Client: Which surface does this minibinder cover on its target, the glycine cleavage system H protein from Alphaproteobacteria?

The target sequence is: MSIVRFNDNHQWVRLDGSEAVVGITDYAQTQLGEIVHVDLPQVGKRVEQAREVAAIESVKVANELLAPLSGEVTGVNTALNDDPAKINGDPMGKGWLFKLRLADAKEFDALLDEEAYKRFVNALGTTNL

The starting binder, 63 residues long, is: SNFINVDLEDLAEELKREGKEAGMSVEDYIEKLIEEALALPEKERKRRIRILKRVLKIVREQQ

Consultant: It covers the target's strands and connecting loop from Glu57 to Glu64, plus neighbouring Val36, His37 and Asp39. Binder residues 4 to 8 run alongside target residues 60 to 64, making backbone hydrogen bonds. From the binder's third helix, Arg47, Arg50 and Arg54 form salt bridges with target Glu57, while Ile51 rests against target Ala62. All structures and binding effects here come from computation, not measurement.

Client: If the Leu8Trp variant were made, would it lose grip on the target?

Consultant: Yes, its predicted grip loosens greatly. Leu8, in the binder's first helix, lies against target Lys60 and Val61 and shares a backbone hydrogen bond with Lys60. With tryptophan, no reliable bound arrangement emerges, perhaps because its fused rings fit poorly beside this loop.

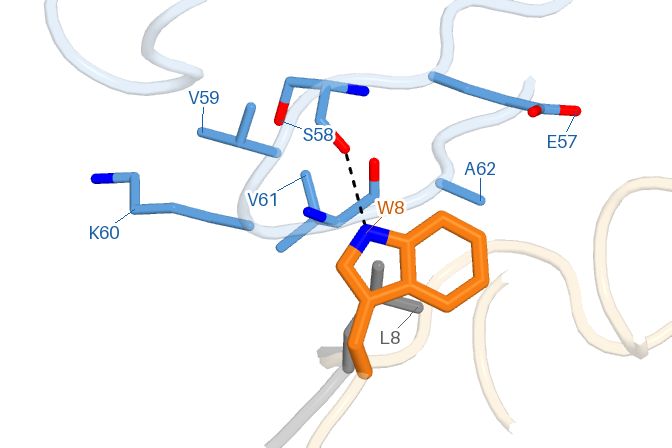
Leu8Trp beside target Lys60 and Val61, with the old side chain gray, the new one orange and target residues blue. Throughout, dashed lines are the polar contacts of just the one model drawn; only those that persist from model to model count as bonds in the text.

Client: Imagine a version differing only by Asn5Lys + Leu8His. How would its affinity compare?

Consultant: Predicted affinity is lower. Asn5, on the binder's strand, normally hydrogen-bonds to the backbone of target Ala62 and Glu64. This variant cannot be placed with confidence, and neither change can be blamed separately.

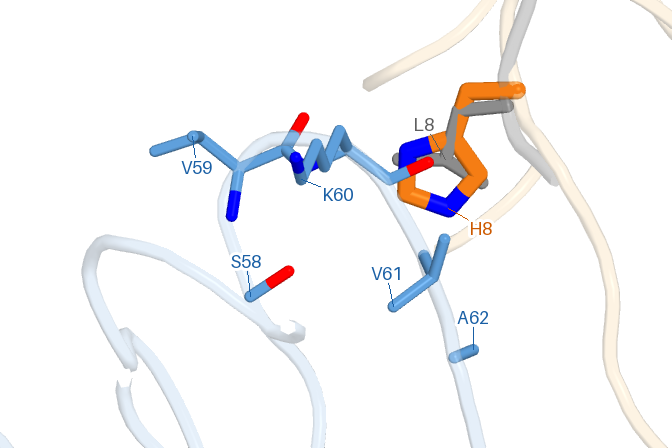
Leu8His beside target residues Ser58 to Ala62.

Client: Is it true, as my colleague thinks, that Arg54Glu binds more poorly?

Consultant: Yes, far more poorly in the predictions. Binder Arg54 touches target Val36 and pairs with Glu57. Glutamate would bring negative charge toward that acid, and repulsion may explain why no convincing complex forms.

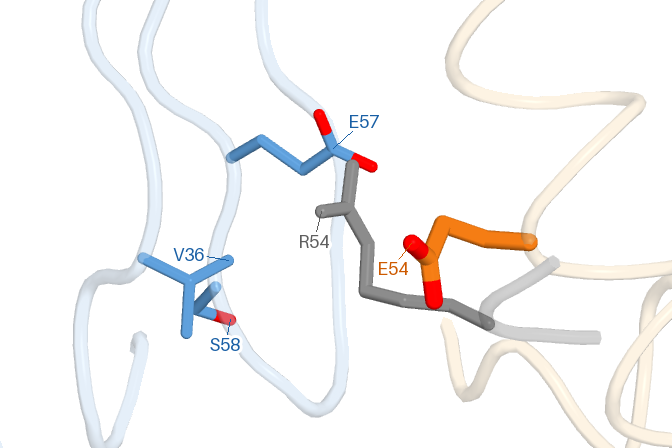
Arg54Glu near target Val36, Glu57 and Ser58.

Client: Does Leu8Trp + Arg47Phe make the binder stickier?

Consultant: No, it is modelled as much less sticky, with no dependable placement. Phenylalanine cannot keep Arg47's salt bridge to target Glu57, but Leu8Trp is already damaging alone, so the cost of losing that bridge is unclear.

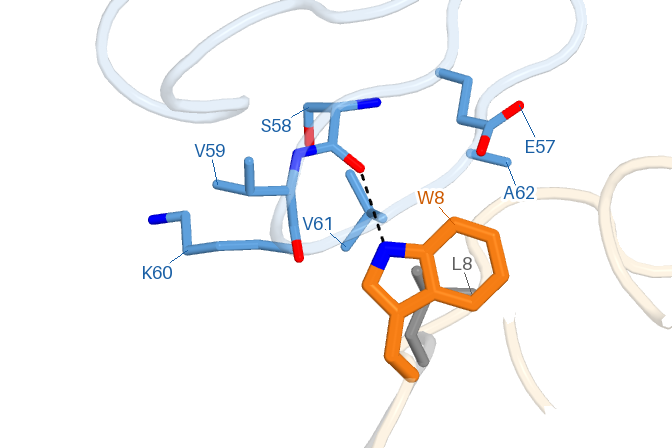
Leu8Trp beside target residues Glu57 to Ala62.

Client: Would Phe3Leu + Asn5Gln + Ile51Leu help or hurt the interaction?

Consultant: It is predicted to hurt badly. All three original residues meet target Ala62: Phe3 grazes it from a loop, Asn5 bonds to its backbone, and Ile51 packs against it. The replacements are chemically mild, yet together they leave the binder's position uncertain.

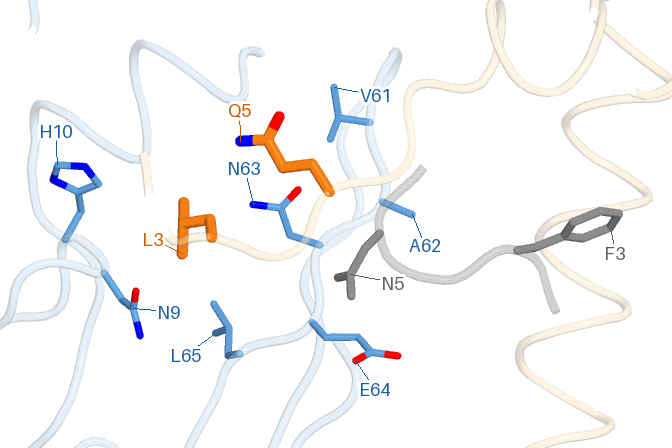
Asn5Gln and Phe3Leu near target residues Val61 to Leu65.

Client: Would the Asn5Phe + Leu8Asp + Arg54Leu variant lose grip?

Consultant: Yes, its computed grip is far looser, with no trustworthy bound structure. It gives up a polar strand residue, a nonpolar contact with target Val61 and a salt bridge to target Glu57. Any of these could matter.

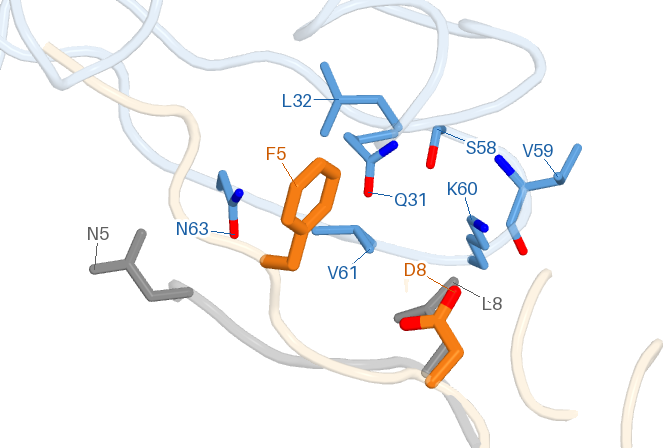
Asn5Phe and Leu8Asp, laid onto the earlier design's pose, near target Lys60, Val61 and Asn63.

Client: Suppose the only difference is Asp7Asn + Ile34Met. How does affinity compare?

Consultant: Predicted affinity is higher, and this becomes the working design. On the binder's strand, Asp7 only brushes target Lys60, while Asn7 brushes Val61 too. Position 34, in the second helix, has no steady target contact either way. Elsewhere, binder Lys43 gains a salt bridge to target Glu52, and binder Asn5 loses its backbone bond to target Ala62. Shedding negative charge may suit this acidic target, but neither change is isolated.

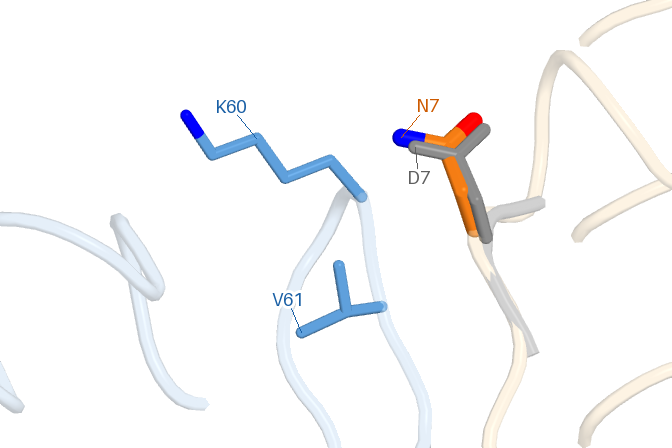
Asp7Asn beside target Lys60 and Val61.

Client: My colleague thinks Asn5Arg binds more poorly than the new working design. What is your opinion?

Consultant: The predictions side with your colleague. Asn5's hydrogen bond to the backbone of target Glu64 gives way to arginine packing against Val61 and Asn63. Other contacts shift, and binder Lys43 loses its new salt bridge. The added packing apparently fails to repay these losses.

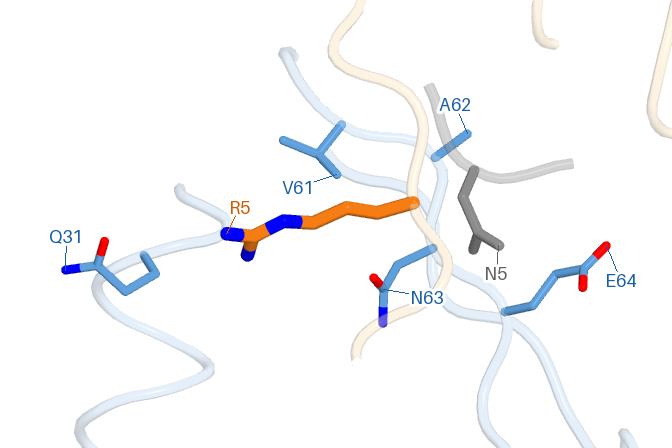
Asn5Arg near target residues Val61 to Glu64.

Client: Is the binder stickier with Ile4Val + Asn7Val + Arg50Glu?

Consultant: No, it is expected to be far less sticky, and its placement is unresolved. Binder Ile4 leans on target Glu64 from a loop, and Asn7 makes only glancing contact. Binder Arg50 hydrogen-bonds to target His37 and bridges Asp39 and Glu57, so reversing its charge is a plausible, though unproven, cause.

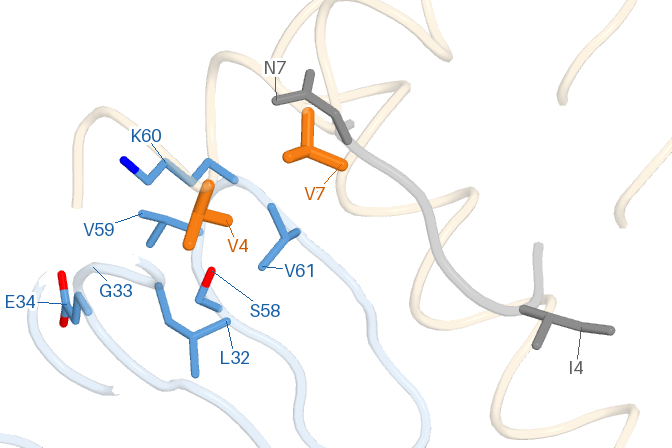
Ile4Val and Asn7Val, laid onto the earlier design's pose, with target Leu32 to Glu34 and Ser58 to Val61.

Client: Would Leu8Tyr help or hurt?

Consultant: It helps in the predictions and joins the working design. Tyrosine keeps the backbone bond to target Lys60, extends packing to Val59 and Ala62, and adds hydrogen bonds to the backbone of Ser58 and Val61. A single ring tipped with a hydroxyl seems to suit this loop where tryptophan does not. The gain comes despite binder Lys43 losing target Glu52 and binder Arg54 losing target Val36.

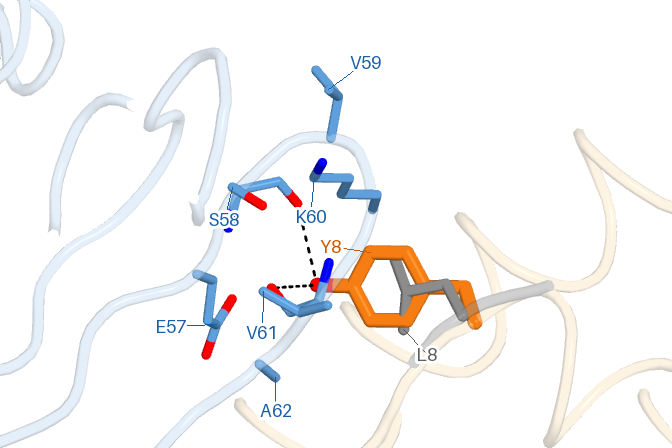
Leu8Tyr beside target residues Glu57 to Ala62.

Client: If Ile4Arg + Glu35Arg + Arg60Glu were made, would the binder lose grip?

Consultant: No, its modelled grip tightens, and all three changes are carried forward. Arg4 touches target Glu64 as isoleucine does, but adds a backbone hydrogen bond to it, which may extend the strand pairing. Binder positions 35 and 60, in the second and third helices, make no lasting target contact, although they could contribute indirectly.

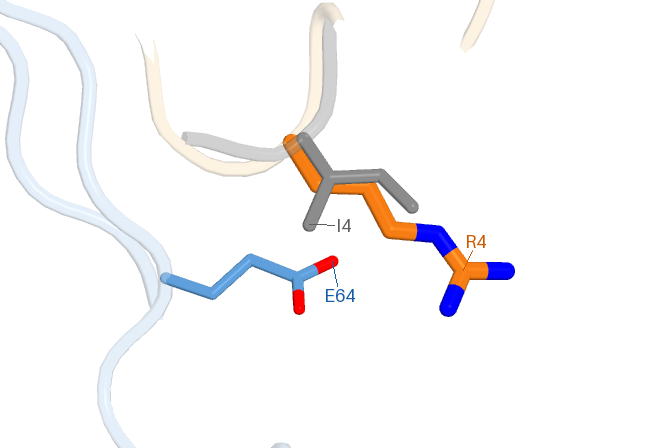
Ile4Arg beside target Glu64.

Client: Picture the working design with Asn5His + Tyr8Thr + Arg47Met. How would affinity compare?

Consultant: Computed affinity is far lower, with no credible bound arrangement. In the working design, Asn5 hydrogen-bonds to target Asn63 as well as Glu64, and histidine may disturb that. Threonine lacks tyrosine's reach across the loop, and methionine cannot form a salt bridge with target Glu57. Their separate costs are unknown.

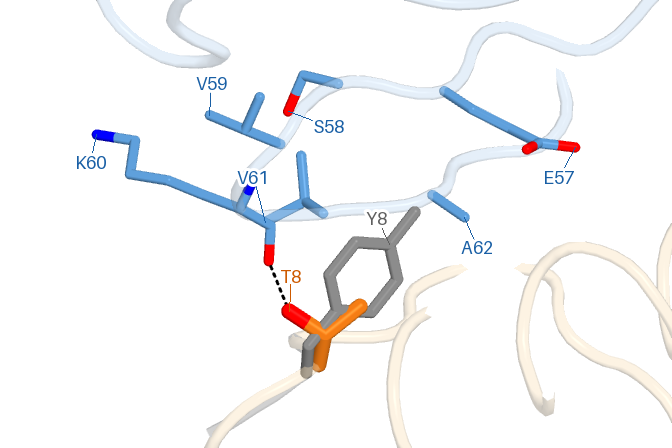
Tyr8Thr beside target residues Glu57 to Ala62.

Client: Does Asn7Ala + Ile51Met weaken binding, as my colleague suspects?

Consultant: Yes, predicted binding falls sharply. Binder Asn7 now packs against target Val61, which alanine hardly reaches, while Met51 keeps isoleucine's contact with target Ala62. Binder Tyr8 also loses its bond to target Ser58, and binder Arg54 its salt bridge to target Glu57. Either change might be unsettling those neighbours.

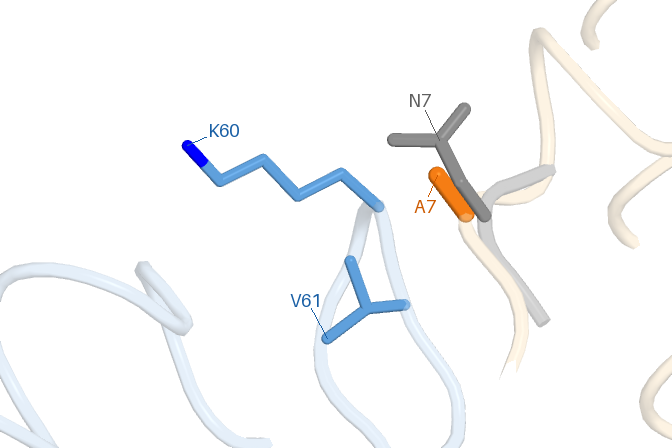
Asn7Ala beside target Lys60 and Val61.

Client: Does Asn5Phe + Asn7Leu make it stickier?

Consultant: No, much less sticky, as modelled. Phe5 lies against target Val61 and Asn63 without asparagine's hydrogen bonds, and Leu7 contacts target Lys60 instead of Val61. Greasy contact seems a poor substitute for polar bonding here.

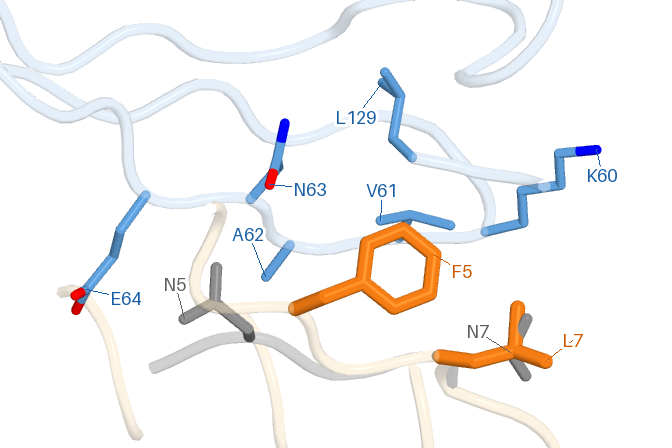
Asn5Phe and Asn7Leu along target residues Lys60 to Glu64.

Client: Would Asn5Phe alone help or hurt?

Consultant: It is predicted to hurt greatly. The ring touches target Asn63 and Glu64, but the hydrogen bonds to both disappear. This change is enough by itself for a large loss, suggesting that those bonds matter more than extra bulk.

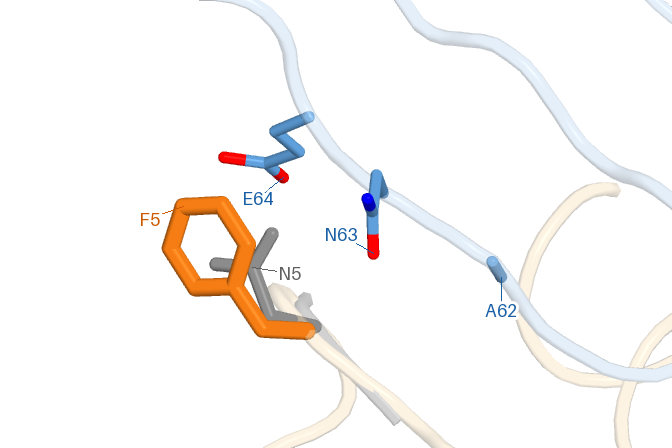
Asn5Phe beside target Ala62, Asn63 and Glu64.

Client: Would the grip loosen with Asn5Phe + Val6Ile + Asn7Asp?

Consultant: Yes, the expected grip is far weaker. On the binder's strand, Ile6 retains valine's backbone bond to target Ala62, and Asp7 still touches target Val61. Phe5 again trades hydrogen bonds for packing, and its companions do not rescue it.

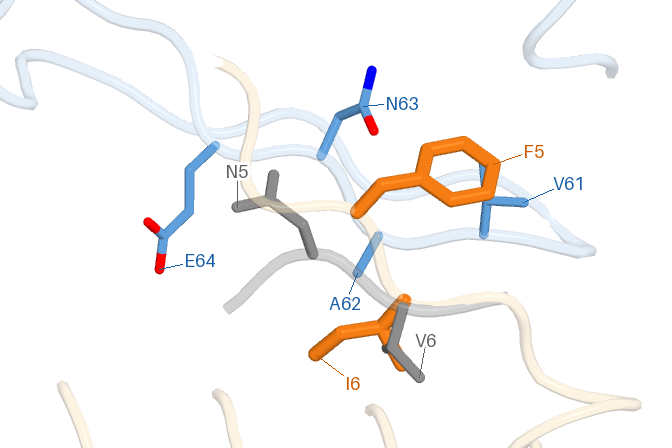
Asn5Phe and Val6Ile along target residues Val61 to Glu64.

Client: Imagine changing only Arg4Phe + Asn5Phe. Where would affinity stand?

Consultant: Far below the working design's, by prediction. Besides the hydrogen bonds lost at position 5, Phe4 loses arginine's backbone bond to target Glu64 and merely skims the surface. Binder Asn7 and Lys43 also part from target Val61 and Asp39, respectively, suggesting a wider loosening.

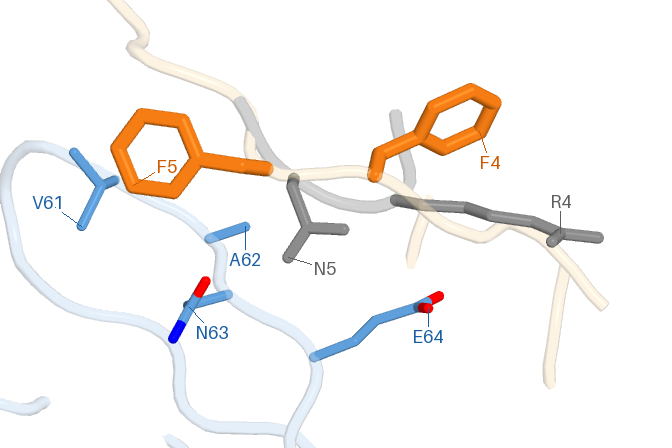
Asn5Phe and Arg4Phe along target residues Val61 to Glu64.

Client: My colleague expects poorer binding from Arg4Phe + Asn5Ile + Tyr8Phe. Do you agree?

Consultant: Yes, computed binding is much poorer. Here Phe4 keeps the backbone bond to target Glu64 and also reaches Leu66. However, Ile5 only packs against target Asn63, and Phe8 preserves the loop packing but loses tyrosine's bonds to target Ser58 and Val61. The missing hydrogen bonds are a likely explanation, though no single change can be blamed.

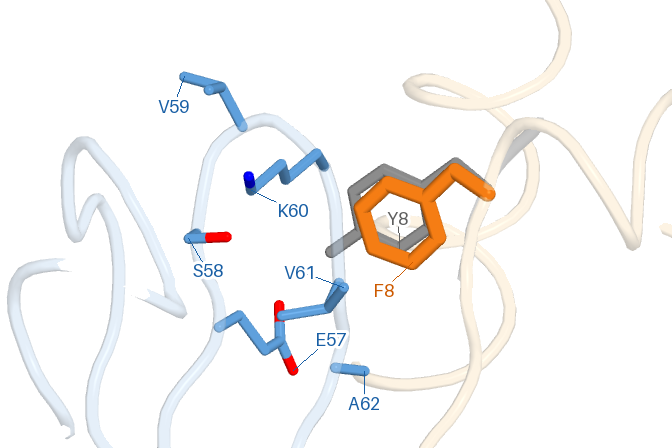
Tyr8Phe beside target residues Glu57 to Ala62.

Client: Which design comes out best overall?

Consultant: The one carrying Ile4Arg + Asp7Asn + Leu8Tyr + Ile34Met + Glu35Arg + Arg60Glu. It is predicted to bind far better than the starting binder, and its interface is modelled with confidence.

Its sequence is: SNFRNVNYEDLAEELKREGKEAGMSVEDYIEKLMREALALPEKERKRRIRILKRVLKIVEEQQ

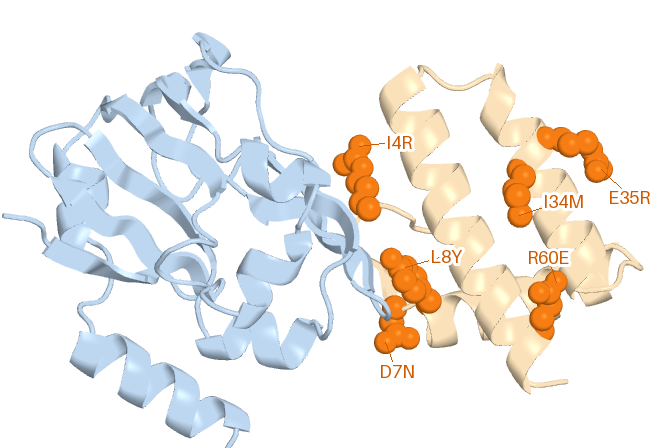
The whole final complex, with the target pale blue, the binder pale orange and side chains that differ from the start as orange spheres.

Client: So what does this target want from a binder?

Consultant: The predictions favor a segment that pairs backbone to backbone with the target, joining binder positions 4, 6 and 8 to target Glu64, Ala62 and Lys60. The clearest side-chain preferences are asparagine at 5, a compact hydrogen-bonding partner for target Asn63 and Glu64, and tyrosine at 8, which both covers the loop and bonds to its backbone. Arginine at 4 and asparagine at 7 also appear suitable, though their support comes from combined changes.

On the binder's third helix, they favor keeping positive arginines at 47, 50 and 54 around target Glu57, with Arg50 also reaching target His37 and Asp39, and nonpolar Ile51 against target Ala62. Of these, only position 54 is tested alone.

They disfavor a negative charge at 54, tryptophan at 8, and arginine or phenylalanine at 5. Along the strand, they favor preserving hydrogen bonds over exchanging them for hydrophobic packing.